Engineer: The target is a bacterial four helix bundle protein, with this sequence: MQRDNLIRDKTFNFALMTIQLYKICRVQNEYVLSRQLLRSGTSIGANVQEALAGFSEKDFLYKMSVASKEASETQYWIELLCRSELVNFDAQP
The starting nanobody, numbered sequentially, is: QVQLVESGGGLVQAGGSLRLSCAVSGRTLLLLSMGWFRQAPGKEREFVAGIELFDDDTYVADSAKGRFTISRDNAKNSVYLQMDSLKPEDTALYYCAASFLLLGTIEEKLRRANYWGQGTQVTVSS

Modelled complex:
Amino acid sequence: MQRDNLIRDKTFNFALMTIQLYKICRVQNEYVLSRQLLRSGTSIGANVQEALAGFSEKDFLYKMSVASKEASETQYWIELLCRSELVNFDAQP
Amino acid sequence: QVQLVESGGGLVQAGGSLRLSCAVSGRTLLLLSMGWFRQAPGKEREFVAGIELFDDDTYVADSAKGRFTISRDNAKNSVYLQMDSLKPEDTALYYCAASFLLLGTIEEKLRRANYWGQGTQVTVSS
Repeated sequence: MQRDNLIRDKTFNFALMTIQLYKICRVQNEYVLSRQLLRSGTSIGANVQEALAGFSEKDFLYKMSVASKEASETQYWIELLCRSELVNFDAQP
Repeated sequence: QVQLVESGGGLVQAGGSLRLSCAVSGRTLLLLSMGWFRQAPGKEREFVAGIELFDDDTYVADSAKGRFTISRDNAKNSVYLQMDSLKPEDTALYYCAASFLLLGTIEEKLRRANYWGQGTQVTVSS
């Protein structure tokens, strides 16, 4: 099964979305929360990539646990940006 | 603020098809997932299908697998539920949901969704 490849692709695509959210914030002069979001959101996939490169189950599980921690942090930043209304996230024509 | 407006419900004979639409407007760029629930009178709300907006990965509940397909059109800010081979037990009020939650299964995230539509009625006669 290529389940490891699927998680790599999914976290990479999420990282691309995180970059787009960062760009939206930046053009509206929001740099503080958006930088936190960018770091944590892109770190999810980075840690998954490291887990897949490892050669032991212990190393894999450790790196996946770090990815999970980064996902939790990312959820916090997304929720904060959503509820604070510091940035306009309306769809653009 | 996000608004969801469902359409496409109606009366159809068993074996027929319907396509539900959910138009989404407002602060949509933070949304991570969207999907459909249904609720028949006297029953709990049931997950039907969901889609992850960042990669278009889809999930369909076992009761609908093989018969229902979820999709979206970014240009129209809309999510669709194509319902084929409809059965009388599919009769319910169908709700669109949208979530900015990241963690959990698609069903868990959408059950706790931040935004819900008013619902569109689907009635399947035998």

Analyst: All structures and outcomes here come from computational prediction, not measurement.

Engineer: Take Gly26Leu with Leu29Glu, in CDR1. Gly26 grazes the target's Phe89, Asp90 and Ala91 loop, while Leu29 packs against it and makes a backbone hydrogen bond with Phe89.

Analyst: This mutant is expected to be a weaker binder. Leu26 finds no steady contact, Glu29 only brushes target Cys82 and Arg83, and neighbouring hydrogen bonds disappear. A charge may suit this partly nonpolar loop poorly, though either mutation could be responsible.

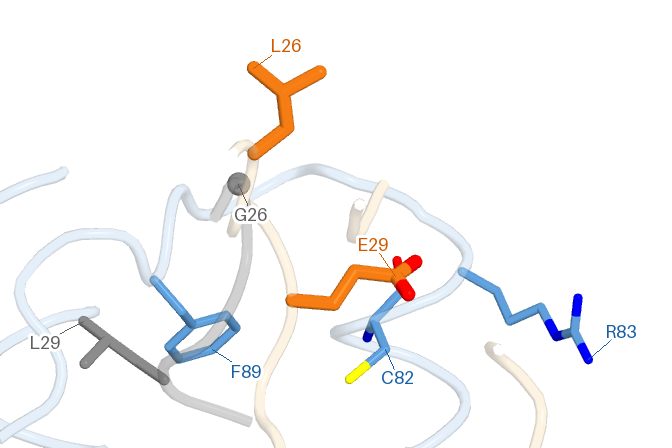
Leu29Glu and Gly26Leu near target Cys82, Arg83 and Phe89, with old side chains gray, new ones orange and target residues blue. Here and below, any dashes link polar atoms that lie close in one sampled model; some don't hold up in repeat predictions, and the text doesn't count them.

Engineer: What about Asp55Tyr in CDR2? Asp55 forms a salt bridge with target Lys10 and rests against Asn13.

Analyst: A much weaker binder is expected, with no reliable placement on the target. Tyrosine cannot keep the salt bridge, which probably helps anchor CDR2.

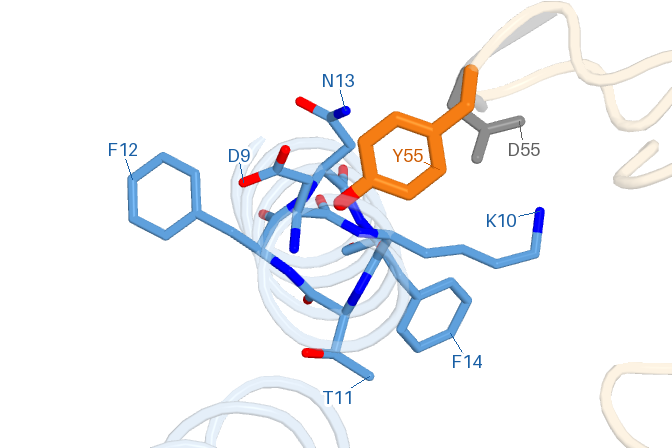
Asp55Tyr overlaid on the earlier pose, beside target Lys10 and Asn13.

Engineer: And Phe100Met with Leu103Asn, in CDR3? Phe100 lies against target Ile78, Glu79 and Cys82, and Leu103 against Ala71 and Ser72.

Analyst: The pair is expected to bind far more weakly, and its pose is uncertain. A flexible methionine and a polar asparagine may both cover this helix less well.

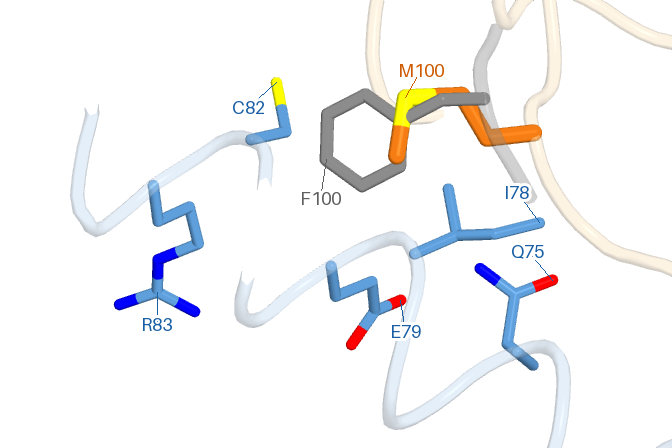
Phe100Met near target Ile78, Glu79 and Cys82.

Engineer: Next are Gly26Asp, Leu30Phe and Phe54Tyr. Gly26 skims the target loop, Leu30 contacts target Leu21, Cys82 and Phe89, and Phe54 covers target Lys10, Asn13, Phe14 and Met17.

Analyst: Expect a much weaker binder, without a dependable pose. A ring at binder position 30 might crowd its nonpolar site, but the added charge or hydroxyl could also hurt.

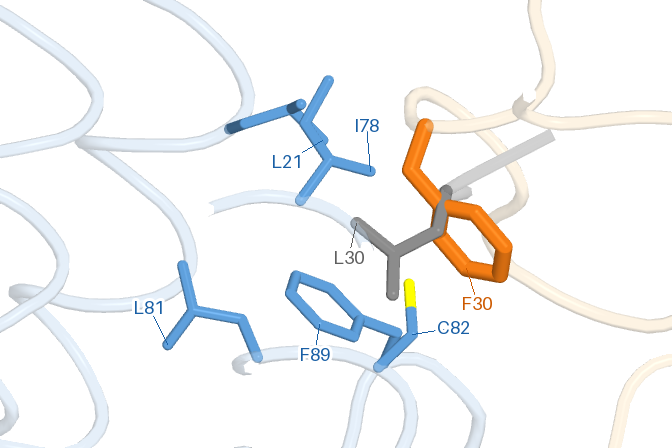
Leu30Phe among target Leu21, Ile78, Cys82 and Phe89.

Engineer: How about Leu29Val, Leu32Ile and Phe54Leu? Leu29 holds the target loop, while Leu32 and Phe54 both touch target Phe14.

Analyst: Predicted binding drops sharply, and no clear complex emerges. All remain hydrophobic, so size and shape probably matter in at least one place.

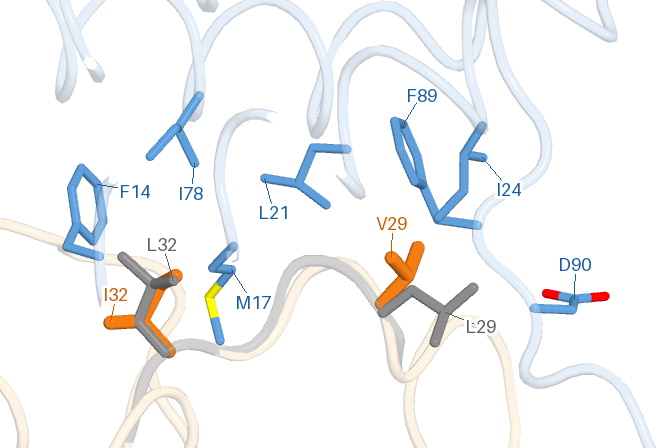
Leu29Val and Leu32Ile overlaid on the earlier pose, near target Phe14, Met17 and Phe89.

Engineer: Consider Arg27Leu with Tyr59Phe. Arg27 hydrogen-bonds to the backbone of target Cys82 and Val87 and leans on Glu85. Tyr59, in CDR2, just reaches target Lys10.

Analyst: This is expected to be a stronger binder, and both mutations enter the working design. Leu27 lightly touches target Cys82, Phe89 and Asp90, Phe59 has no lasting contact, and Phe54 stops packing on target Lys10. These contacts do not explain the gain, but arginine's hydrogen bonds appear dispensable.

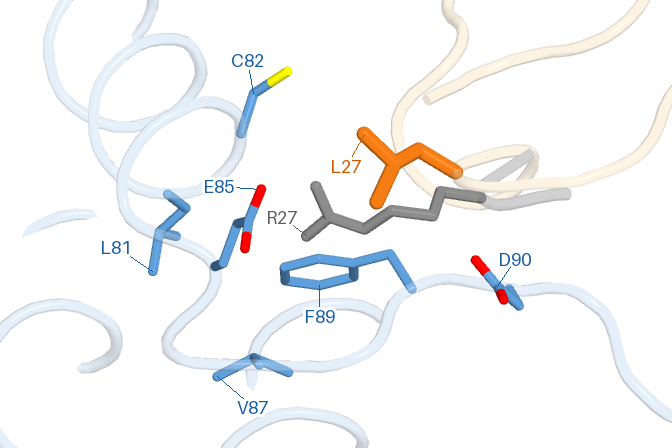
Arg27Leu near target Cys82, Glu85, Val87 and Phe89.

Engineer: On that design, what of Leu30Tyr, Phe54Tyr and Phe100Met? Leu30 and Phe100 both meet target Cys82, and Phe54 covers target Asn13, Phe14 and Met17.

Analyst: They are expected to make a far weaker binder, with no trustworthy pose. Burying hydroxyls against nonpolar surface could be costly, though no mutation is isolated.

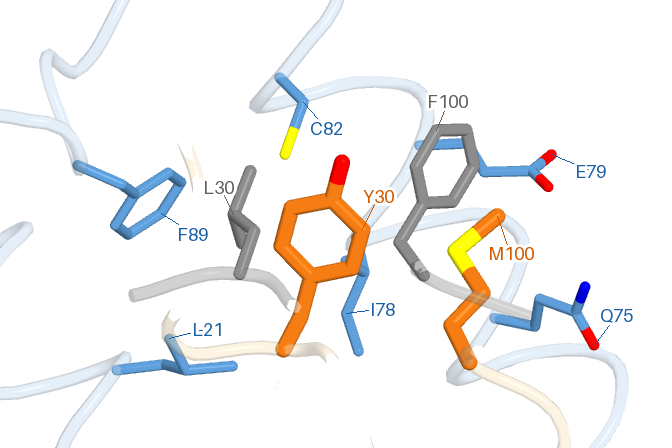
Leu30Tyr and Phe100Met around target Leu21, Ile78 and Cys82.

Engineer: Then Leu27Tyr with Phe100Ile? Leu27 brushes target Cys82, Phe89 and Asp90. Phe100 packs on target Ile78, Glu79 and Cys82, with a backbone hydrogen bond to Gln75.

Analyst: Expected binding is about unchanged, so the working design stays. Tyr27 packs on target Glu85, Phe89 and Asp90 and hydrogen-bonds to Asp90 through its backbone. Ile100 keeps Gln75 and Glu79, while binder Thr28 loses a hydrogen bond to target Ala91. Gains and losses may cancel.

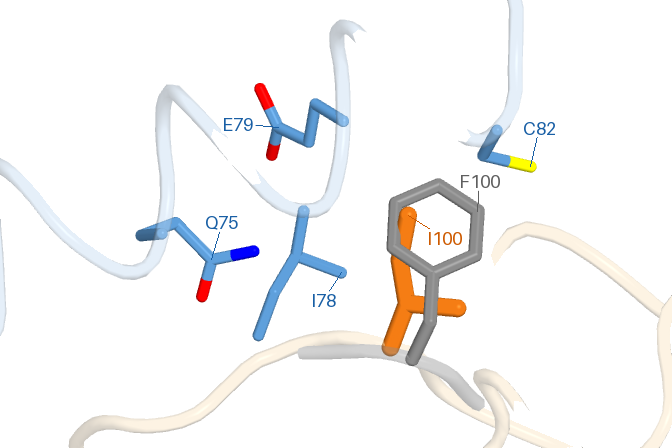
Phe100Ile beside target Gln75, Ile78, Glu79 and Cys82.

Engineer: What does Leu30Ser do alone? The leucine sits among target Leu21, Cys82 and Phe89.

Analyst: It is expected to give a much weaker binder that cannot be placed reliably. Small, polar serine probably leaves this hydrophobic site unfilled.

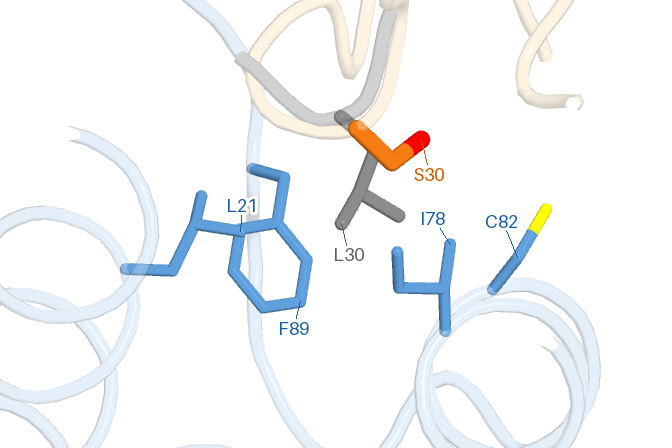
Leu30Ser overlaid on the earlier pose, facing target Leu21, Ile78, Cys82 and Phe89.

Engineer: And Leu27Ile with Asp57Glu? Leu27 grazes target Cys82 and the loop, and Asp57, in CDR2, forms a salt bridge with target Lys10.

Analyst: The prediction is a far weaker binder. Yet Glu57 keeps the bridge, Ile27 still brushes target Phe89 and Asp90, and Phe54 regains target Lys10. The contacts leave this drop unexplained.

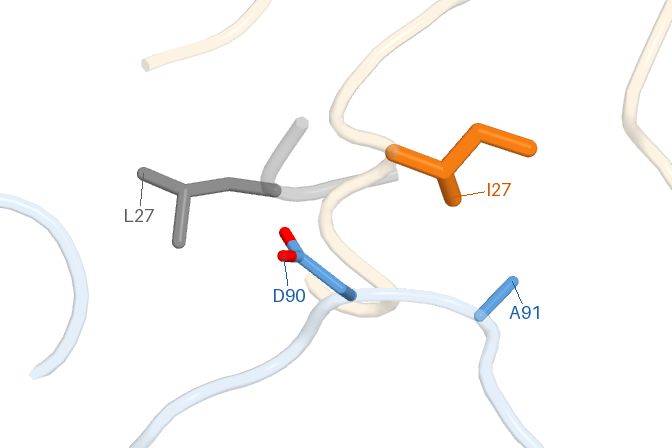
Leu27Ile near target Asp90 and Ala91, with the old binder overlaid on the new pose.

Engineer: Take Gly26Tyr, Leu102Gln and Tyr115Phe. Gly26 skims the target loop, and Tyr115 in CDR3 skims target Cys82. Leu102 packs on target Phe14, Ala71 and Thr74, its backbone bonding to Gln75.

Analyst: A much weaker binder is expected, and the pose becomes uncertain. Polar glutamine in the leucine's largely nonpolar site is a plausible cause, though the other mutations may contribute.

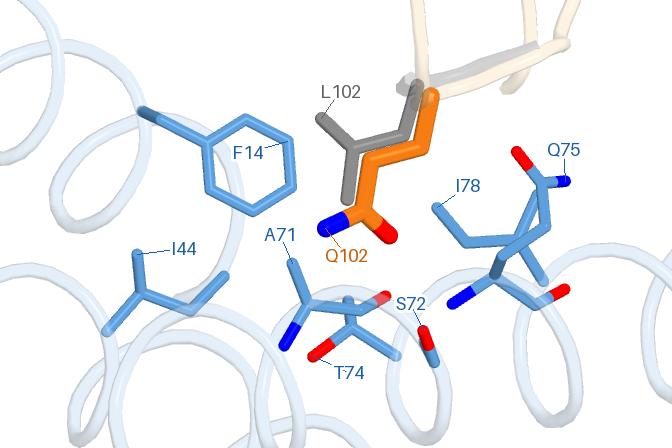
Leu102Gln overlaid on the earlier pose, among target Phe14, Ala71, Thr74 and Gln75.

Engineer: What about Phe100Ile by itself, replacing the ring against target Ile78, Glu79 and Cys82?

Analyst: That is expected to be a stronger binder, and it becomes the working design. Ile100 packs on target Glu79 and Cys82 and keeps the backbone bond to Gln75. A compact, branched side chain may fit this helix better. In hindsight, Leu27Tyr probably offset the benefit.

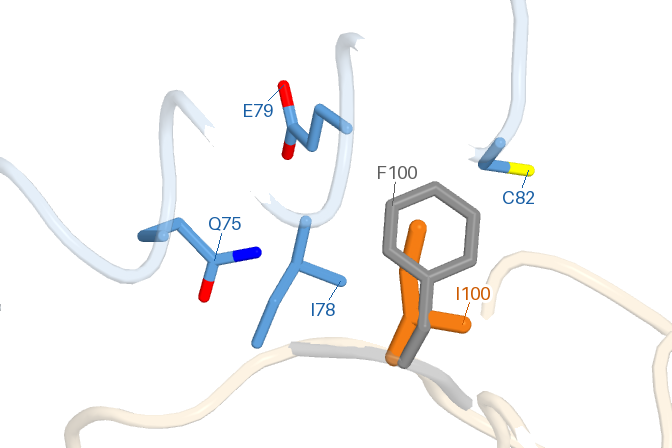
Phe100Ile against target Gln75, Ile78, Glu79 and Cys82.

Engineer: Now Leu30Met, Leu31Arg and Tyr115Asn. Leu30 fills the site by target Leu21, Cys82 and Phe89, Leu31 grazes target Met17, and Tyr115 grazes target Cys82.

Analyst: Binding is expected to be far weaker. Met30 keeps its partners and adds target Ile78, Arg31 brushes target Asp90, and Asn115 has no steady contact. However, Leu27 and Leu29 stop packing on target Phe89, and Leu29 also loses target Ile24. That loosening of CDR1 may explain it.

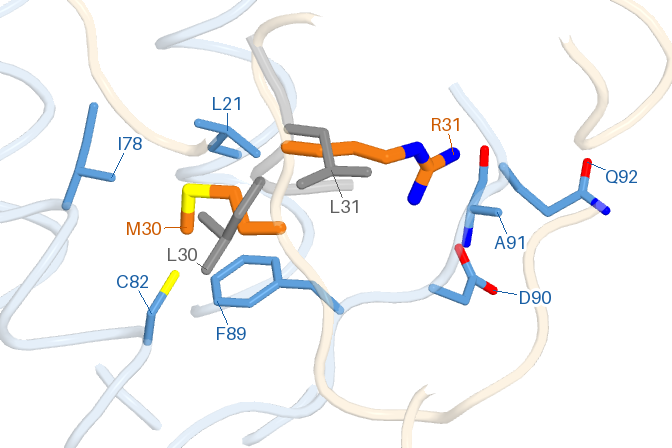
Leu30Met and Leu31Arg near target Leu21, Ile78, Phe89 and Asp90.

Engineer: How does Leu27Phe with Asp57Val fare? Leu27 now packs on target Cys82 and Phe89, and Asp57 pairs with target Lys10.

Analyst: This mutant is expected to be a much weaker binder. The pose shifts, with Phe27 against target Leu21, Ile24 and Phe89, and Leu29 leaving Ile24 and Phe89 for target Met17. Val57 loses the salt bridge. The ring may displace Leu29, and the missing charge may free CDR2.

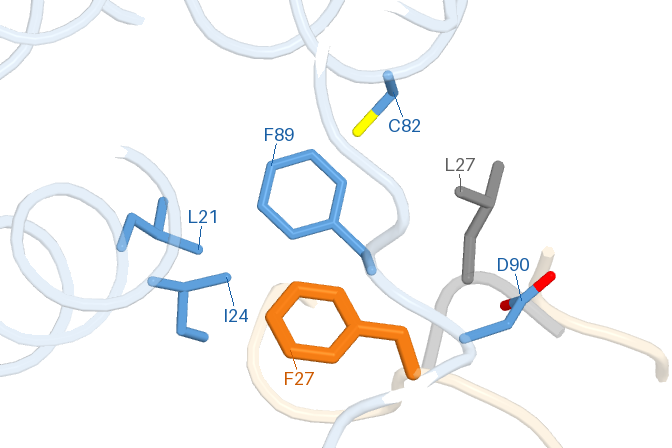
Leu27Phe near target Leu21, Ile24 and Phe89.

Engineer: And Leu29Thr with Leu32Phe? Leu29 contacts target Ile24, Phe89 and Ala91, and Leu32 contacts target Phe14 and Met17.

Analyst: Expected binding falls steeply, with no dependable pose. Threonine may offer too little nonpolar surface, or phenylalanine too much bulk.

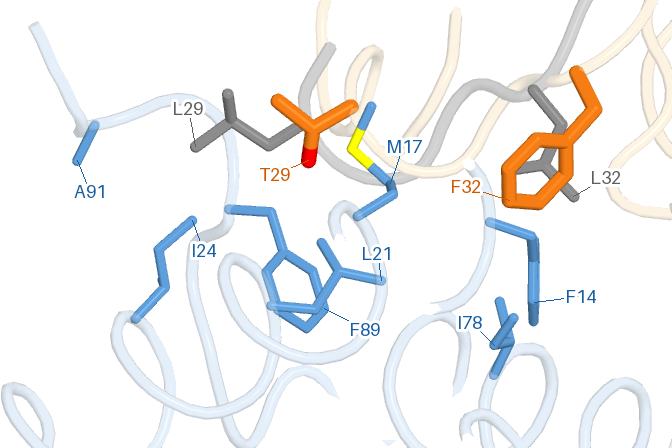
Leu29Thr and Leu32Phe near target Phe14, Met17, Ile24 and Phe89.

Engineer: Consider Phe54His with Asp55Leu. Phe54 covers target Asn13, Phe14 and Met17, and Asp55 pairs with target Lys10.

Analyst: Together they predict a far weaker binder, whose placement is unclear. The ring becomes more polar and the salt bridge is no longer possible, so both probably mismatch this helix.

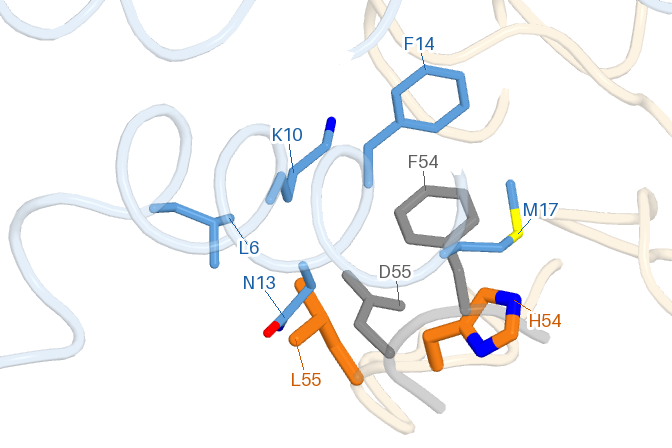
Asp55Leu and Phe54His beside target Lys10, Asn13, Phe14 and Met17.

Engineer: What of Leu29Phe with Phe54Leu? Leu29 sits between target Ile24 and the loop, and Phe54 on target Asn13, Phe14 and Met17.

Analyst: The swap is expected to yield a much weaker binder, again without a reliable pose. Each site may need its original shape, though their effects cannot be separated.

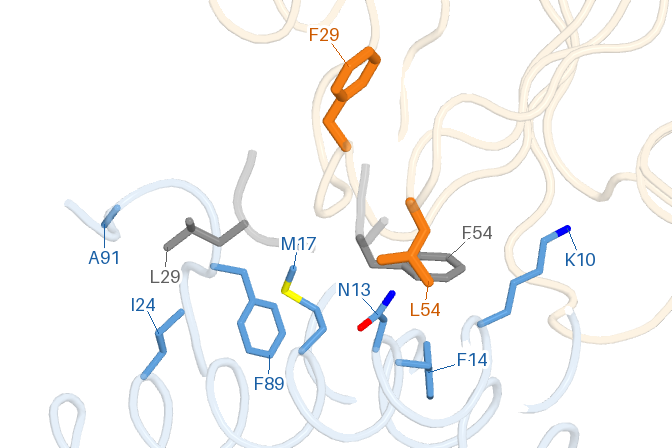
Phe54Leu and Leu29Phe near target Phe14, Met17, Ile24 and Phe89.

Engineer: Take Thr28Tyr, Leu30Ile and Glu52Gln. Thr28 grazes target Phe89, Leu30 packs on target Leu21, Cys82 and Phe89, and Glu52 in CDR2 forms a salt bridge with target Lys10.

Analyst: This is expected to be a stronger binder, and all are kept. Tyr28 makes a backbone hydrogen bond with target Phe89, Ile30 adds target Ile78, and Leu29 gains target Asp90. Gln52 only brushes Lys10. A better seated CDR1 may outweigh the lost bridge, but no single mutation can be credited.

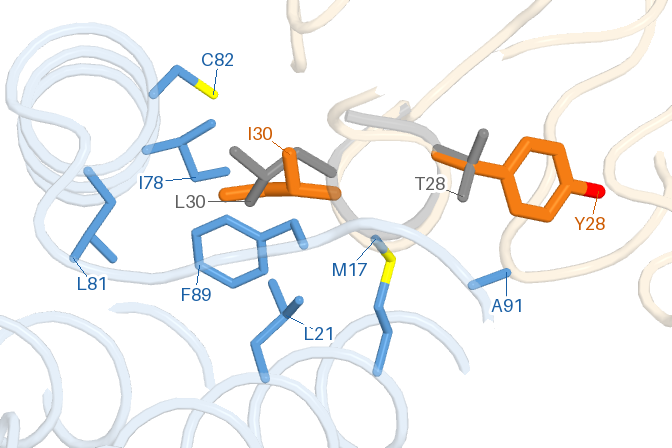
Leu30Ile and Thr28Tyr near target Leu21, Ile78, Cys82 and Phe89.

Engineer: Which design comes out best?

Analyst: That one, carrying Arg27Leu, Thr28Tyr, Leu30Ile, Glu52Gln, Tyr59Phe and Phe100Ile. It is expected to be a far stronger binder than the start, and its interface is predicted with confidence. Its sequence is: QVQLVESGGGLVQAGGSLRLSCAVSGLYLILLSMGWFRQAPGKEREFVAGIQLFDDDTFVADSAKGRFTISRDNAKNSVYLQMDSLKPEDTALYYCAASILLLGTIEEKLRRANYWGQGTQVTVSS

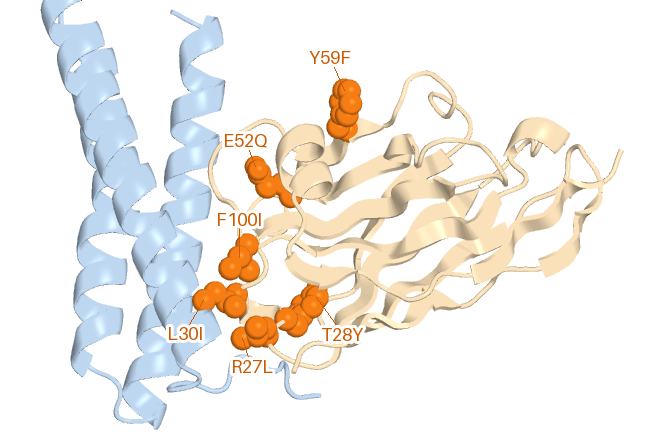
The final complex, with the target pale blue, the binder pale orange and side chains that differ from the start as orange spheres.

Engineer: So what does this target want from a binder?

Analyst: The predictions favor medium-sized aliphatic side chains on its hydrophobic face. In CDR1, Leu27, Leu29 and Ile30 surround target Phe89 and between them reach Leu21, Ile24, Ile78 and Cys82, while the backbone at binder positions 28 and 29 bonds to Phe89. In CDR3, Ile100 and Leu102 pack along the target helix from Ala71 to Cys82, with backbone bonds to Gln75, and Leu103 covers Ala71. Binder Leu32 and the Phe54 ring cover target Phe14 and Met17, while binder Asp55 and Asp57 supply negative charge for target Lys10.

The predictions most clearly disfavor a small polar residue at binder position 30 and tyrosine in place of Asp55. With less certainty, since these come from combined mutations, they also argue against rings at binder positions 29, 30 and 32, polar residues at 29, 102 and 103, and replacing Phe54 or Asp57.